Fitting a minibinder to a DUF1579 domain

The site on this DUF1579 domain-containing protein posed a problem of mixed chemistry. Aromatic and aliphatic side chains from its strands and loops lay alongside threonines, an asparagine and a glutamate, so a binder had to cover greasy surface while accommodating the polar groups around it.

The target sequence: MKKLLLILLCLPLLFTTCKKEVEEPNNVNSNTENNNISSMFADIKGDWEGYITYSWNDSVSVGDWYANISSDGPNLIIDGYFVFNLTEVLVSFSGDIDDAGGYPSINATTQSGGDFSGLIDIEESSGSGTWTHPPTMEGIWIGSKSK

The starting design, a helical minibinder of 70 residues: SQRALREAEAYVRRSVRAEPFSADTQLAMIGLVARYDRAVHEGRLTPEFSDEIYARIREVMREGRRAAAQ

All structures and outcomes here came from modelling, and none was checked at the bench. Each mutant was built on, and compared with, the best design up to that point, called the template. Substitutions always refer to the binder.

The first mutant combined Ile30Tyr and Arg58Val. Ile30, on helix 2, lay against the target's Phe84, Val89 and Met137, while Arg58, on helix 3, only grazed target Asn85 and Leu86. Predicted affinity fell sharply. The model could not place the mutant reliably. Tyrosine may have been too bulky for the space, but the two substitutions were not separated.

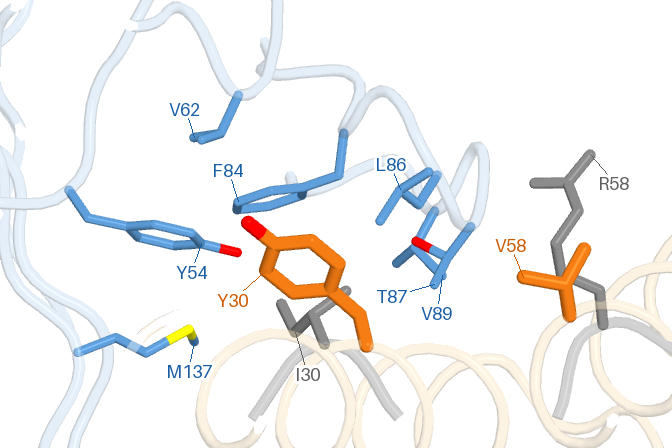
Ile30Tyr and Arg58Val laid onto the earlier pose near target Phe84, Leu86, Val89 and Met137, with old side chains gray, new ones orange and target residues blue. These views use one predicted model apiece and draw its polar contacts as dashes; only those that persist from model to model count as bonds in the text.

Gln26Pro replaced a helix 2 residue that rested on the target's Val89. This mutant came out behind in the prediction. Proline still touched Val89, but despite new contacts elsewhere, the binder's Met29 lost target Thr87, and its Ala34 and Asp37 lost their packing and hydrogen bond, respectively, with target Trp56. Proline lacks a backbone NH and may have disturbed the helix.

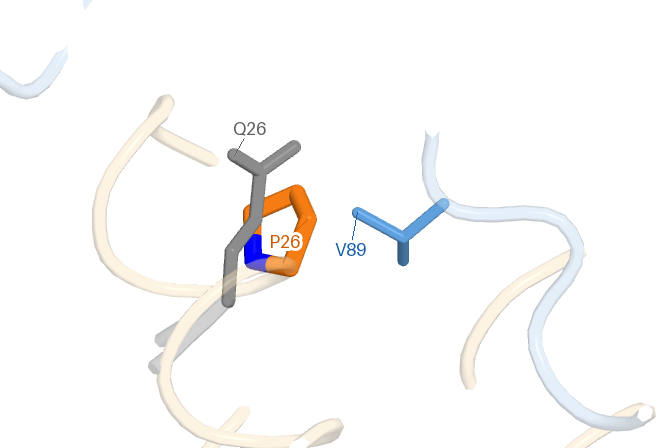
Gln26Pro beside target Val89, with the old binder laid onto the new pose.

Ala34Gln lengthened a helix 2 side chain facing the target's Tyr54, Trp56 and Met137. Predicted affinity increased greatly, and this became the template. Glutamine kept the same partners, but the pose shifted: Glu9, Val12 and Val16 of binder helix 1 now reached target Leu86 and Thr87, while the binder's own Tyr54 left Leu86 and its Met29 and Ile30 gave up some packing. The gain may have owed as much to this reseating as to the glutamine's own contacts.

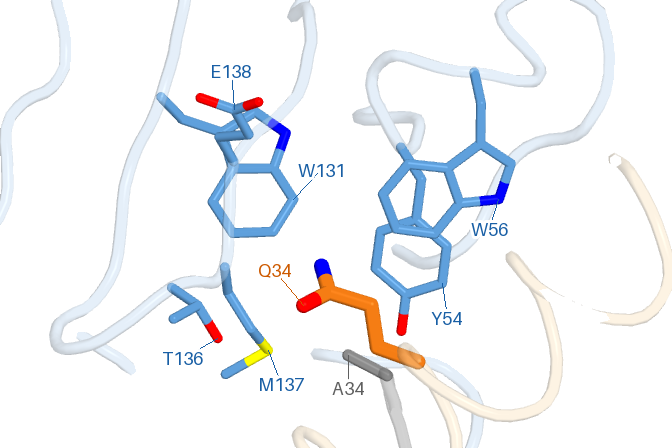
Ala34Gln among target Tyr54, Trp56, Thr136 and Met137.

Leu27Tyr and Gly31Phe put two rings on helix 2. Leu27 had nestled among the target's Phe84, Val89, Val91 and His133, and Gly31 had just brushed target Met137. By the model, the mutant was far less likely to bind. Tyr27 left Phe84 and Val91 and hydrogen-bonded to target Gln111, while Phe31 met target His133, Pro134, Pro135 and Met137. The pose moved and the helix 1 contacts were lost, suggesting that the added bulk levered the binder out of position.

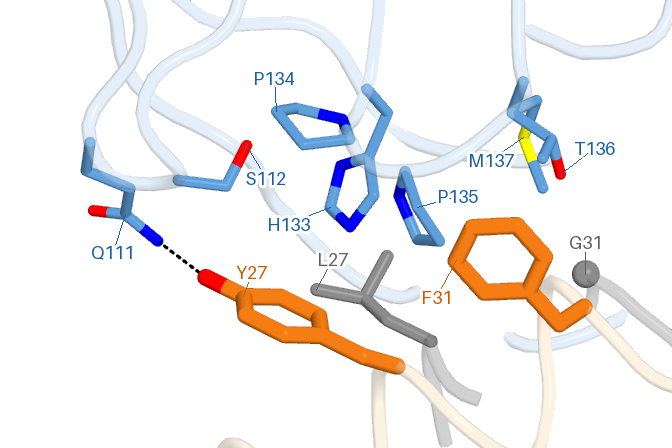
Leu27Tyr and Gly31Phe near target Gln111, His133, Pro135 and Met137.

Gln26Leu swapped out an amide that, in this template, hydrogen-bonded to the target's Thr87 as well as touching Val89. Predicted affinity was much lower. No dependable binding mode emerged. Although a neighboring valine might seem to invite leucine, this position may suit a flexible side chain with a polar tip.

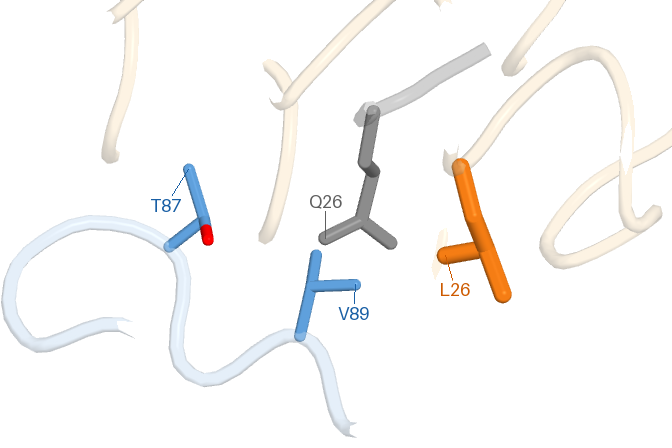
Gln26Leu beside target Thr87 and Val89.

The next mutant paired Leu27Ile with Asp37Thr. Leu27 occupied the patch around target Phe84, and Asp37, further along helix 2, touched target Tyr54 and hydrogen-bonded to Trp56. Predicted affinity hardly moved, and the template was kept. Ile27 held only Val89 and His133 on the target, and Thr37 leaned on Trp56. The binder's Gln34 picked up a hydrogen bond to Trp56, perhaps offsetting the losses.

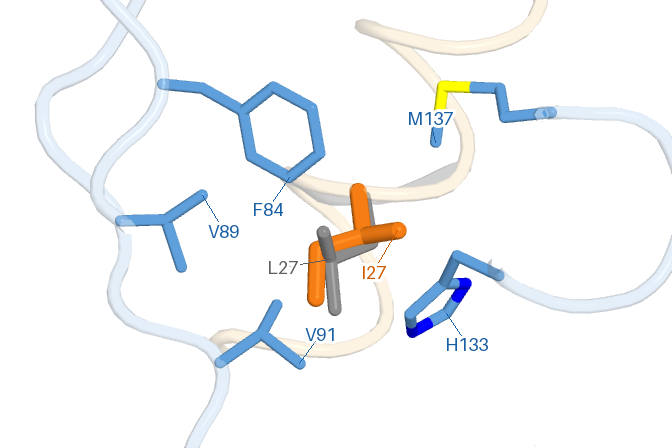
Leu27Ile among target Phe84, Val89, Val91 and His133.

Val16Ala trimmed a helix 1 residue that touched the target's Thr87. The mutant finished level with the template in the prediction and was not adopted. Alanine still reached Thr87, so valine's extra methyl groups apparently added little.

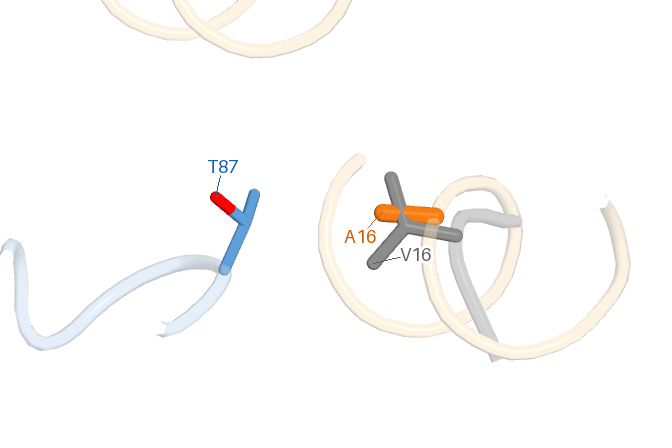
Val16Ala beside target Thr87.

Leu27Trp and Gln34Leu altered both the leucine on target Phe84, Val89, Val91 and His133 and the glutamine on target Tyr54, Trp56 and Met137. A large decrease in predicted affinity followed. The binder's placement became uncertain. The indole may not have fitted, or branched leucine may have sat poorly where glutamine had been.

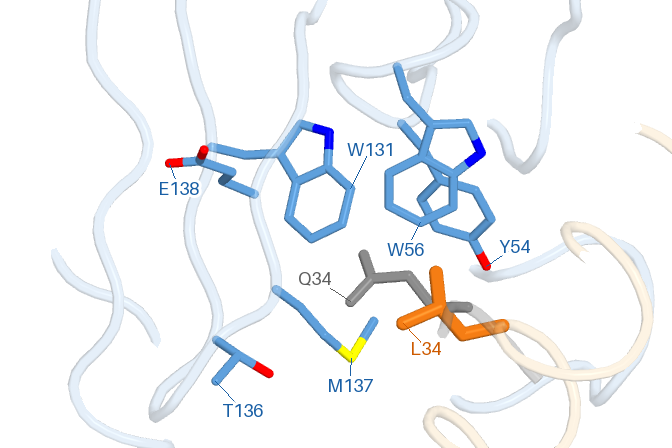
Gln34Leu among target Tyr54, Trp56 and Met137.

Val12Asn changed a helix 1 residue lying against the target's Leu86. The mutant came out far behind in the prediction. The model found no convincing complex. An amide is a poor partner for leucine, and asparagine also favors helices only weakly, so either the contact or the helix may have suffered.

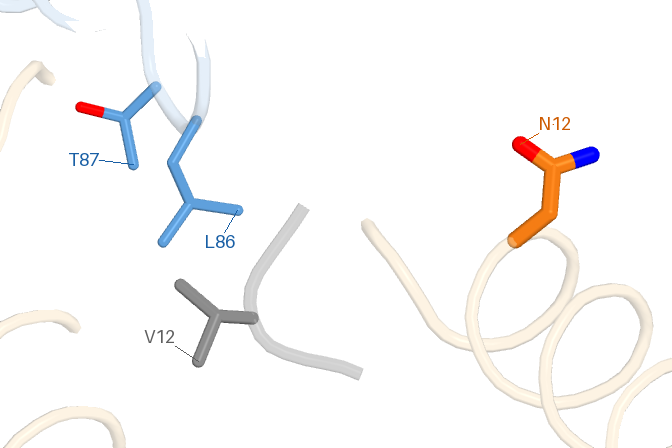
Val12Asn laid onto the earlier pose beside target Leu86 and Thr87.

Gln26Lys and Ile30Thr came together. Gln26 touched target Val89 and hydrogen-bonded to Thr87, while Ile30 now contacted target Phe84, Leu86, Thr87 and Met137. Predicted affinity was higher, and both substitutions entered the template. Lys26 stayed on Val89, and Thr30 kept Phe84 while supplying the hydrogen bond to Thr87. The binder's Gln34 also gained a hydrogen bond to target Thr136, and its Arg38 a salt bridge with target Glu138. Threonine's methyl and hydroxyl plausibly suited this half-greasy, half-polar spot, though neither substitution could be credited alone.

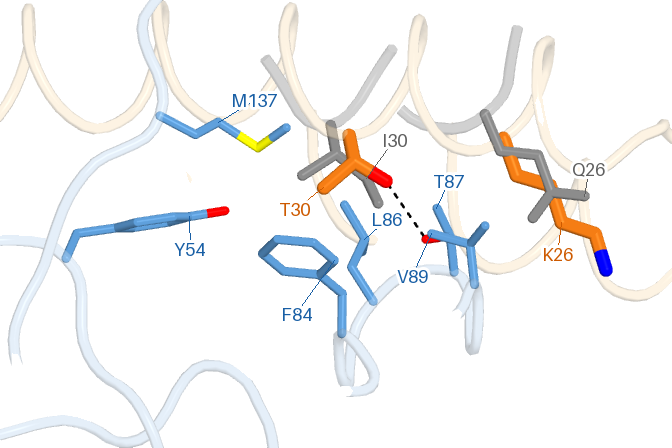
Ile30Thr and Gln26Lys near target Phe84, Thr87 and Val89.

Asp37Met and Arg38Phe removed two charges from helix 2. Asp37 lay on target Tyr54 and Trp56, hydrogen-bonding to the latter, and Arg38 touched Trp56 and paired with target Glu138. Predicted affinity was essentially unchanged, so the template stood. Both new residues preserved the aromatic contacts without the polar bonds, and a salt bridge appeared between binder Arg17 and target Glu88. The original bonds seemed replaceable, perhaps because exposed polar groups are nearly as well served by water.

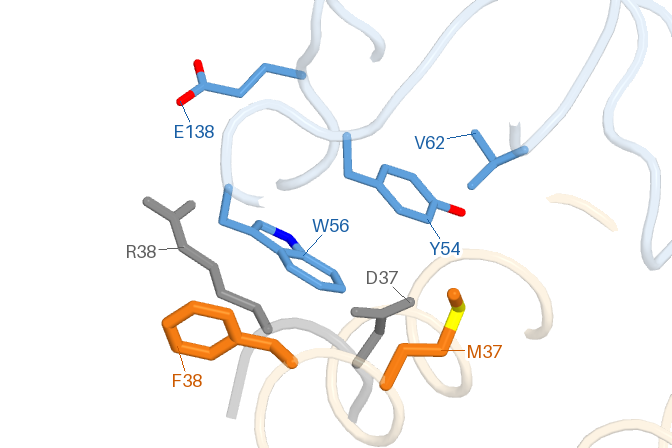
Asp37Met and Arg38Phe near target Tyr54, Trp56 and Glu138.

Thr30Leu and Gln34Ala took away the side chains that hydrogen-bonded to target Thr87 and Thr136 and covered Phe84, Tyr54, Trp56 and Met137. The model rated this mutant about as likely to bind as the template, which was retained. Leu30 spread over target Phe84, Leu86, Thr87 and Met137, Ala34 kept the glutamine's packing partners, and the backbone of binder Gly31 bonded to Thr136. Glutamine was thus dispensable in this setting, possibly because leucine compensated.

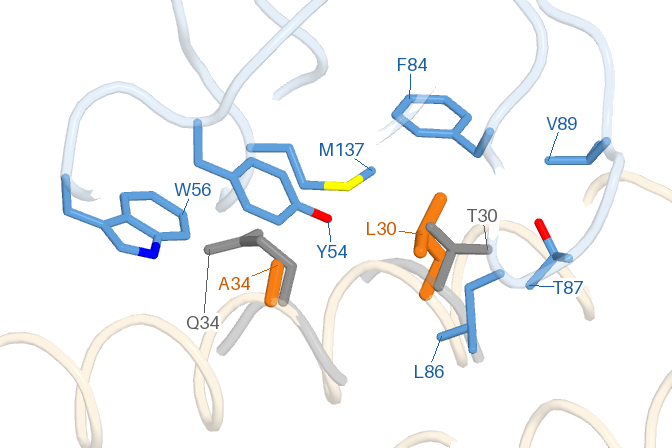
Thr30Leu and Gln34Ala among target Tyr54, Trp56, Phe84, Thr87 and Met137.

Leu27Gln made the residue on target Phe84, Val89 and Val91 polar. Predicted affinity decreased steeply. Glutamine kept Val89 and hydrogen-bonded to target His133 but abandoned Phe84 and Val91, and binder Gln34 lost its bond to target Thr136. As a lone substitution, this was the clearest sign that position 27 needed a nonpolar side chain.

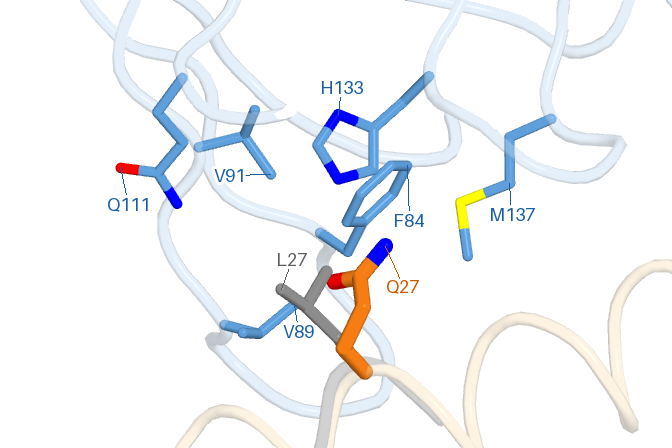
Leu27Gln among target Phe84, Val89, Val91 and His133.

Leu27Ile returned, now with Thr30Ala. Both old residues touched target Phe84, with Leu27 also on Val89 and Val91 and Thr30 bonded to Thr87. The mutant was much less likely to bind, by the model. Ile27 contacted target Val89, Val91 and His133, while Ala30 scarcely reached anything. Since isoleucine had been tolerated alongside Ile30, the likely trouble was that neither position now covered Phe84 and the Thr87 bond was gone too.

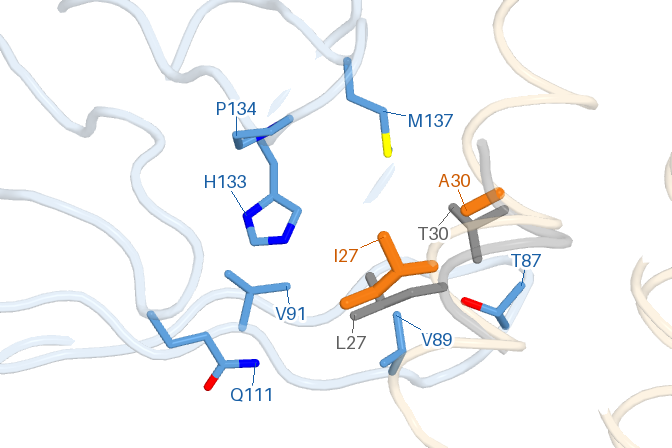
Leu27Ile and Thr30Ala near target Thr87, Val89, Val91 and His133.

Ala23Asp added a charge to a helix 2 position in only glancing contact with target Val89. It made no real difference to predicted affinity and was not carried forward. Aspartate sat closer against Val89, and binder Leu27 regained target His133. At this edge of the interface, the carboxylate could probably stay in water.

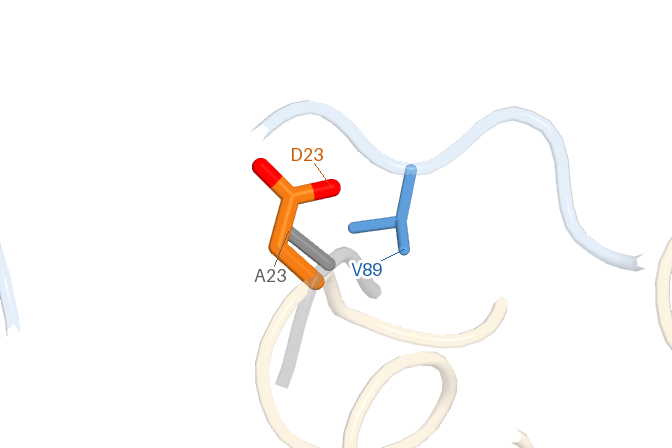
Ala23Asp beside target Val89.

Leu27Asn and Gly31Leu replaced the leucine on target Phe84, Val89 and Val91 and the glycine skimming target Met137. Predicted affinity was far lower. The model gave no trustworthy arrangement of the two proteins. A polar residue at 27 had been costly before, and leucine at 31 may have added crowding.

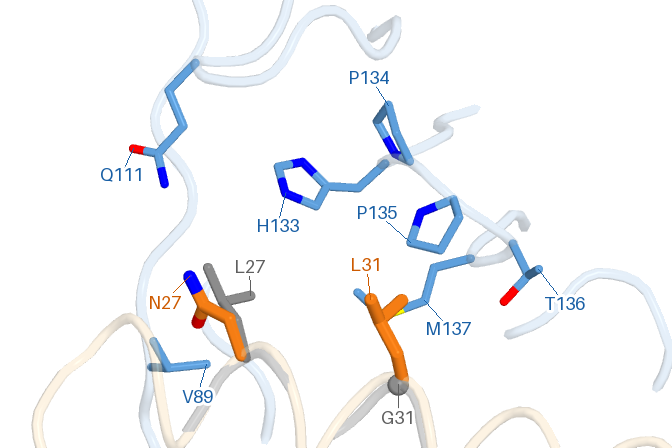
Leu27Asn and Gly31Leu laid onto the earlier pose near target Val89, His133 and Met137.

Lys26Leu exchanged the lysine lying on target Val89 for a branched hydrocarbon. It came out well behind the template in the prediction. As with Gln26Leu, the binder could not be placed with confidence. Lysine had made no hydrogen bond to target Thr87, so losing that bond could not explain both results. A preference for a long, polar-tipped side chain fitted both, though the contacts did not reveal why.

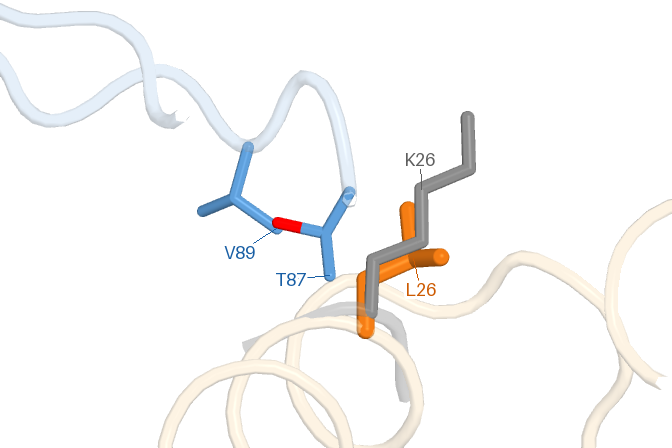
Lys26Leu beside target Thr87 and Val89.

The best design overall carried Gln26Lys, Ile30Thr and Ala34Gln. Its predicted affinity was far higher than that of the starting design, and its interface was modelled with confidence.

The final sequence: SQRALREAEAYVRRSVRAEPFSADTKLAMTGLVQRYDRAVHEGRLTPEFSDEIYARIREVMREGRRAAAQ

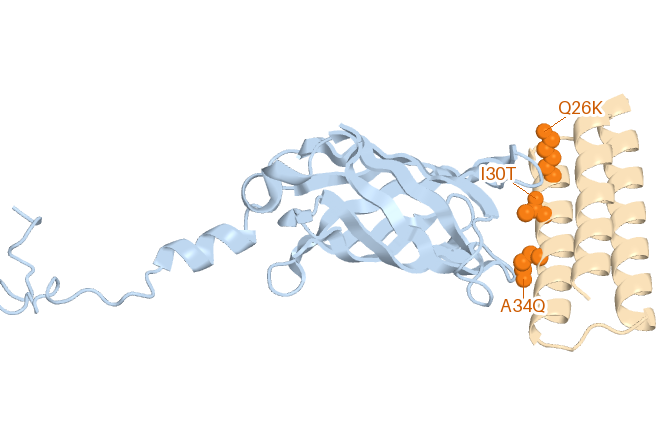
The whole final complex, with the target pale blue, the binder pale orange and the side chains that differ from the start as orange spheres.

The predictions favored a binder that laid helix 2 across the site and brought helix 1 onto the target's Leu86 and Thr87. Binder position 27 did best with a medium aliphatic side chain, leucine in particular, on target Phe84, Val89 and Val91. Position 30 accepted threonine, isoleucine or leucine, each able to reach Phe84. Position 26 preferred lysine or glutamine over target Val89, and position 12 preferred valine to asparagine against target Leu86. Glutamine at 34, facing target Tyr54, Trp56 and Met137, gave the largest predicted gain, although alanine served when paired with Leu30. Positions 16, 23, 37 and 38 tolerated the changes tried.

The model argued against leucine or proline at 26 and polar residues at 12 or 27. Aromatic rings at 27 or 30, alanine at 30 and bulky replacements for Gly31 also looked worth avoiding, with less certainty, because each was tried only alongside another substitution.